A tryptophan in a loop, beside a helix rich in hydrophobic side chains, marked the binding site on the guanylate cyclase domain of Neurospora crassa adenylate cyclase.

Target sequence: SIVFTDIKNSTQLWENYPEAMRLAIKLHNEVMRRQLRMIGGFEVKTEGDAFMVSFPTATSALLWCFAVQMKLLTVDWPPEVLSNSSCQPIYDRNNNLITRGLSVRMGAHWGEPLAERDPVTRRMDYYGPMVNKASRIS

Starting minibinder, 94 residues: MDYRGLAQLLVKVLKEFLKDNNGPKGSARLAELLFELMKKLFMFDKNGPSEKSIKEIREVIEEIRKEIKKMGVEKYFGPFLEEVEEYLEEERNE

In silico complex, binder last:
Amino acid sequence: SIVFTDIKNSTQLWENYPEAMRLAIKLHNEVMRRQLRMIGGFEVKTEGDAFMVSFPTATSALLWCFAVQMKLLTVDWPPEVLSNSSCQPIYDRNNNLITRGLSVRMGAHWGEPLAERDPVTRRMDYYGPMVNKASRIS
Amino acid sequence: MDYRGLAQLLVKVLKEFLKDNNGPKGSARLAELLFELMKKLFMFDKNGPSEKSIKEIREVIEEIRKEIKKMGVEKYFGPFLEEVEEYLEEERNE
Repeated sequence: SIVFTDIKNSTQLWENYPEAMRLAIKLHNEVMRRQLRMIGGFEVKTEGDAFMVSFPTATSALLWCFAVQMKLLTVDWPPEVLSNSSCQPIYDRNNNLITRGLSVRMGAHWGEPLAERDPVTRRMDYYGPMVNKASRIS
Repeated sequence: MDYRGLAQLLVKVLKEFLKDNNGPKGSARLAELLFELMKKLFMFDKNGPSEKSIKEIREVIEEIRKEIKKMGVEKYFGPFLEEVEEYLEEERNE
């Protein structure tokens, strides 16, 4: 299984808060990589804030997605990042926290990550911190 | 229980499942359904209940029940699905 990630509105965040984003990306990458090590996935490629990771099983990929999203809620994000509309805390109607900080979009291919080195890169459609993305590598 | 609690429960369930099972074949459909379920639960929690959203979530739950029965893994995921059902009922009545 393969998972693709990137950060929503990262270009705007970099332009507006370059120093805060340098720290935020470091924190983000530490979460991504620590969970990858704990679960047994492989970092295939990383370009800036965009991760491409692989897992031997679909359930381990799923575990990584949720473990990362849960950990990202608790990161000590720079105040400048939290001030941005895409990163502000969002609460449900019972006043429970559901999103906070860098909004990481996730797309997954749950099948075998076989052979094909011909990625059809298309814009991924994301909703909140968790998305089962329809874009596929073919 | 809230959405965040359900997500944390799923993490716990997946850890237990993977500890007991190494390299399960055919798990892609289950992972896809669980991901779809959690996405719908996130939107349900954020937007509030509607009969349409409850119906859609229950359809995904039924697909998951069929898949876990087929795979013989109800002991891992069955209790999680019961918690999701209880969550839906609590939110409907509030």

The binder's first two helices covered the target's W110 and helical L62, L63, F66 and M70, while its D45, P49 and E91 met the target's D92–N94 loop. All structures and binding changes here were computed, not measured. Each variant was compared with the reference, the best design so far.

The first swap, R4->Q, replaced an arginine in binder helix 1 that rested against target L73. It was predicted to be tolerated, and the reference stood. Glutamine kept that contact and hydrogen-bonded to the backbone of target I98, suggesting that the charge was dispensable.

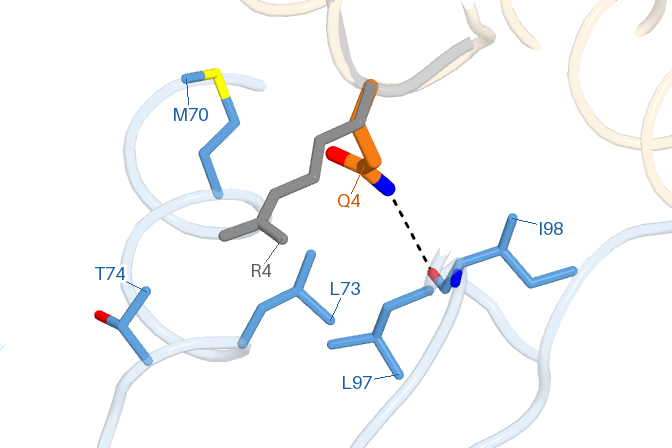
R4->Q, with the old side chain gray, the new one orange, and target residues including L73 and I98 blue. Each close-up shows one of several predicted models, with close polar atoms joined by dashes; the discussion ignores those that don't recur across predictions.

Farther along helix 1, L18->H changed a leucine lying against target T59, S60 and L63. The prediction hardly moved, and leucine stayed. Histidine traded those contacts for a hydrogen bond to the backbone of target I39, perhaps an even exchange.

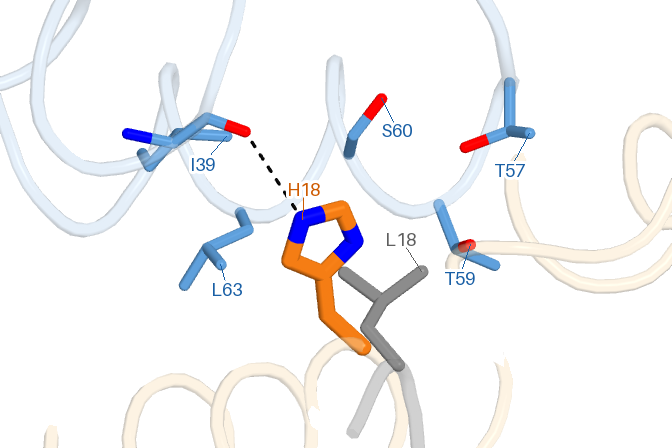
L18->H beside target I39, T59, S60 and L63.

S27->F + F35->N altered helix 2, where S27 grazed target A58 and T59, and F35 nestled among target L62, F66 and W110. The variant came out far behind in the prediction. It had no reliable bound arrangement, and the loss could not be assigned to either swap.

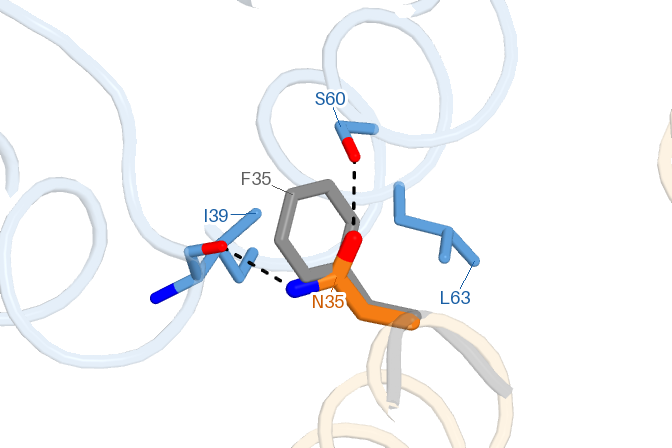
F35->N near target I39, S60 and L63, with the old binder overlaid on the new pose.

S27->I + F35->L put aliphatic side chains at the same two sites. The predicted loss was large, and the binder's placement was again uncertain. Crowding at position 27, removal of the aromatic ring, or both could have been responsible.

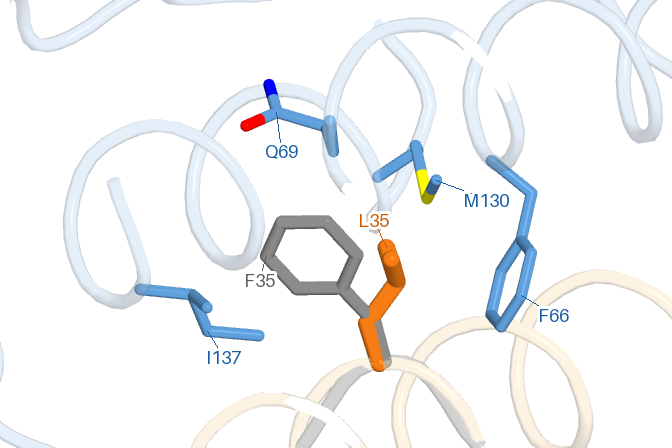
F35->L near target F66, Q69, M130 and I137, with the old binder overlaid on the new pose.

P49->W + E91->Q changed a loop proline touching target R93 and a helix 4 glutamate that formed a salt bridge with R93 and hydrogen-bonded to target N94. The pair finished level by the score and was not kept. Tryptophan only brushed R93, while glutamine hydrogen-bonded to R93 and N94, possibly standing in for the salt bridge.

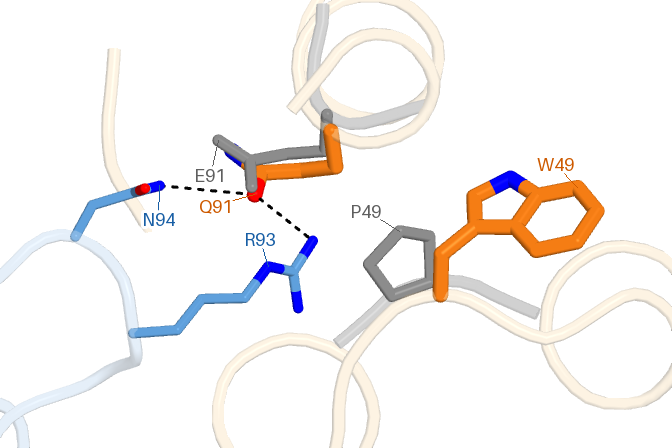
P49->W + E91->Q beside target R93 and N94.

S27->I alone replaced the serine next to target A58 and T59. The modelled interaction became far weaker, with no trustworthy pose. This swap thus did harm even with binder F35 intact, probably because a branched, nonpolar side chain fitted poorly against the start of the target helix.

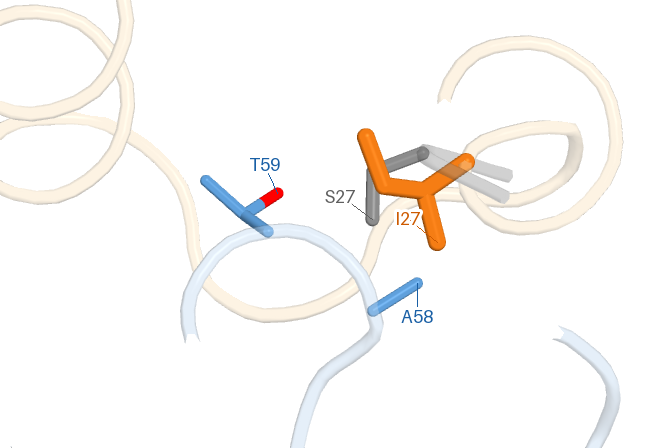
S27->I beside target A58 and T59.

In helix 1, K15->I exchanged a lysine that leaned on target L63. It was predicted to be very damaging. Isoleucine still reached L63, but the binder shifted, and its R4, A7 and A31 lost contact with target L73, M70 and L62, respectively. The flexible lysine may have allowed a seating that the stiffer isoleucine did not.

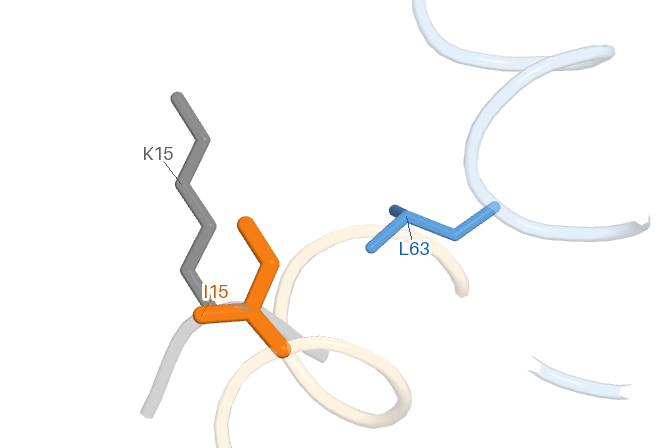
K15->I beside target L63.

S27->D placed a carboxylate where serine had skimmed target A58 and T59. This variant came out slightly ahead in the prediction and became the reference. Aspartate fitted against target T57, A58 and T59, hydrogen-bonding to the backbone of A58 and T59 and to the T59 side chain. A helix's first turn exposes backbone NH groups, so aspartate plausibly capped it, as isoleucine and phenylalanine could not.

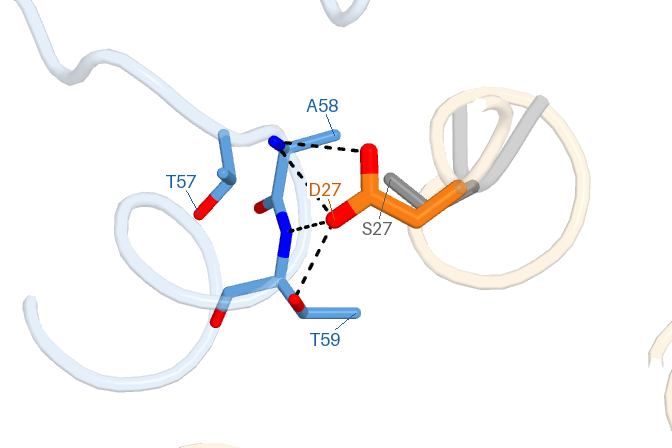
S27->D beside target T57, A58 and T59.

F35->S + E94->T changed both the ring set among target L62, F66 and W110 and the binder's last residue, which had no lasting target contact. The pair was inferior by the score. Serine touched target W110 and Y126 but not L62 or F66, and threonine remained free. Lost hydrophobic packing was the likelier cause, although neither swap was tested alone.

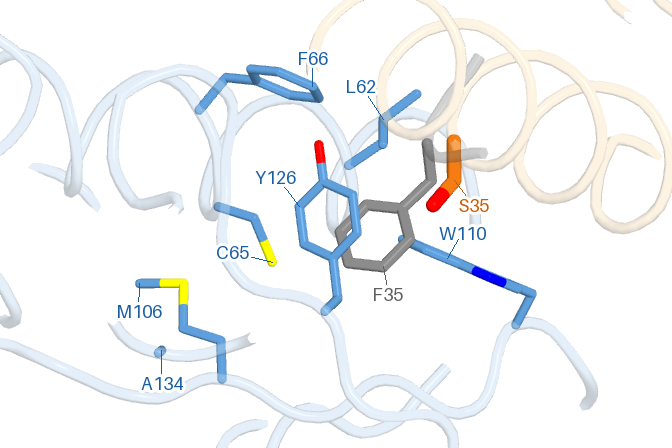
F35->S among target residues including L62, F66, W110 and Y126.

E94->Q turned that unengaged terminal glutamate into its amide. The result was a predicted gain, and the swap joined S27->D in the reference. Glutamine lightly touched target R93 and N94, and binder E91 regained a backbone hydrogen bond with R93. These small changes did not clearly explain the gain.

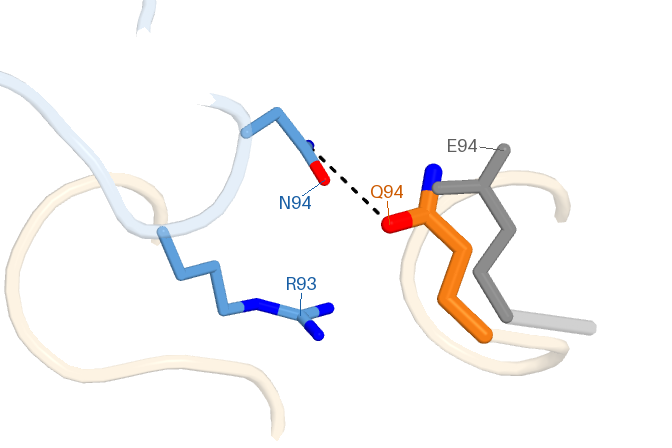
E94->Q beside target R93 and N94.

D45->S + E91->L removed two binder acids: D45 in helix 2 sat against the like-charged target D92, and E91 bonded to target R93 and N94. The modelled interaction grew slightly stronger, and both swaps were carried forward. Serine only skimmed target D92 and I98, as leucine did N94. Relief of repulsion may have outweighed the lost bonds, but the two contributions were not separated.

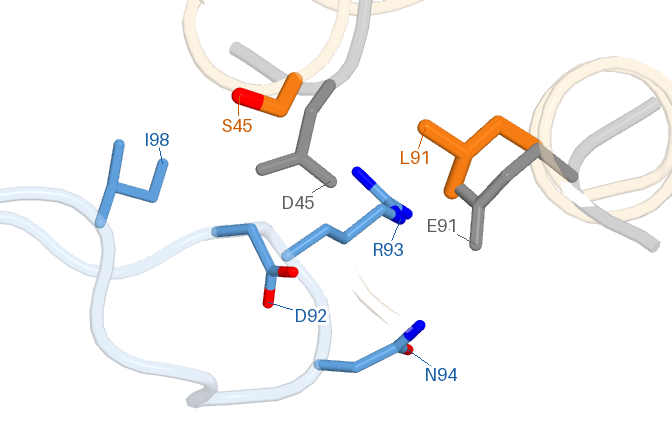
D45->S + E91->L beside target D92, R93, N94 and I98.

S45->F enlarged the new serine at the edge of target D92 and I98. A slight predicted loss followed, so serine stayed. The ring made only glancing contact with those residues and target R93, and presumably found little nonpolar surface on this largely polar loop.

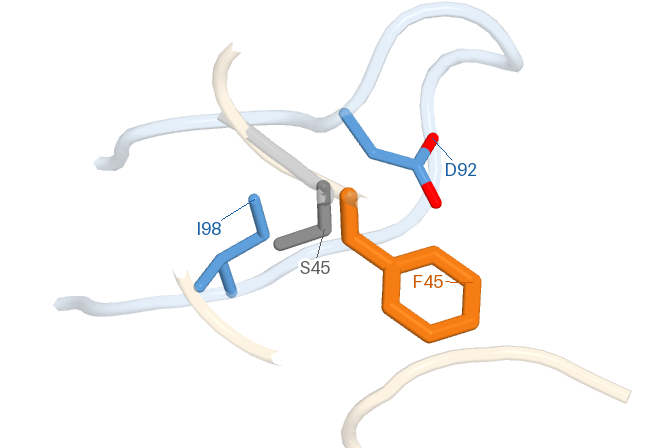
S45->F beside target D92 and I98.

Near the binder's N terminus, D2->S replaced an aspartate touching target N96. By the score it was a tie, leaving the reference unchanged. Serine held the same contact, which apparently needed no charge.

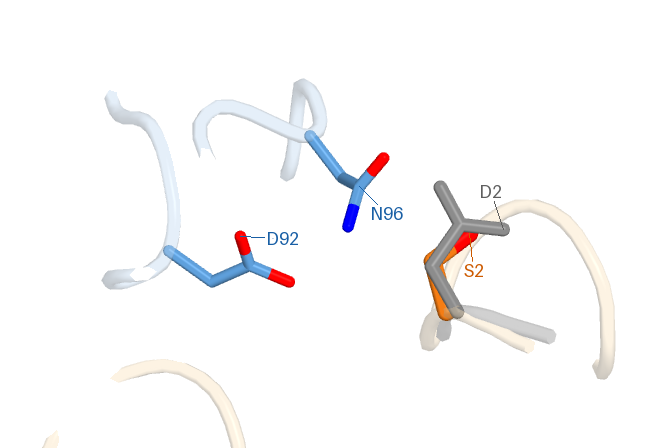
D2->S beside target D92 and N96.

A28->N lengthened a helix 2 alanine that lay against target W110. The swap was predicted to be tolerated but was not adopted. Asparagine kept the contact and added a hydrogen bond to the W110 backbone, which may only have repaid the cost of taking the amide out of water.

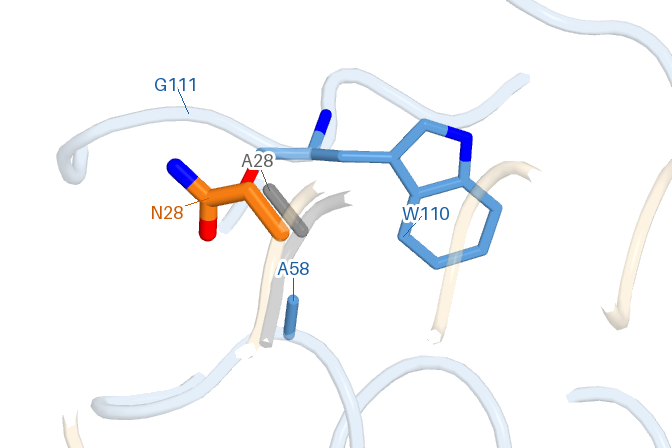
A28->N beside target A58, W110 and G111.

The best design overall carried S27->D + D45->S + E91->L + E94->Q and came out far ahead of the start in the prediction, with a confidently modelled interface.

Final sequence: MDYRGLAQLLVKVLKEFLKDNNGPKGDARLAELLFELMKKLFMFSKNGPSEKSIKEIREVIEEIRKEIKKMGVEKYFGPFLEEVEEYLEELRNQ

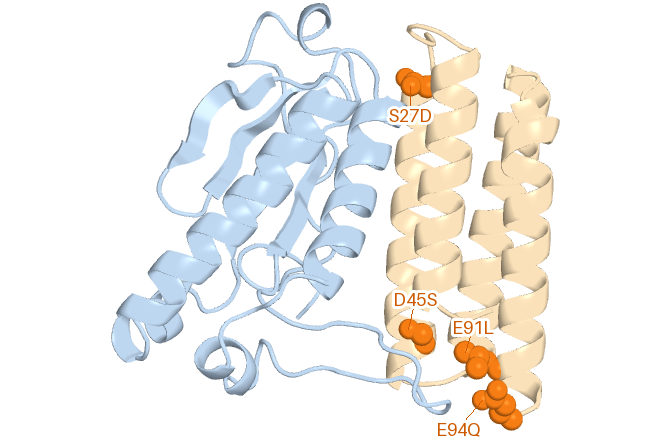
The final complex, with the target pale blue, the binder pale orange, and side chains that differ from the start as orange spheres.

The predictions favored a hydrophobic binder face, with L10, V11, L14, A31, L34, F35 and M38 covering target L62, L63, F66 and W110. Phenylalanine seemed worth keeping at binder position 35, although it was only ever replaced alongside another swap. At the binder's rim, they favored aspartate at 27 to accept hydrogen bonds from the target helix, glutamine at 94, and a small neutral residue at 45 together with leucine at 91. Binder positions 2, 4, 18 and 28 accepted the polar swaps tried, without predicted benefit. The choices to avoid were isoleucine at 15 or 27, probably a smaller side chain at 35, and, more mildly, a bulky ring at 45.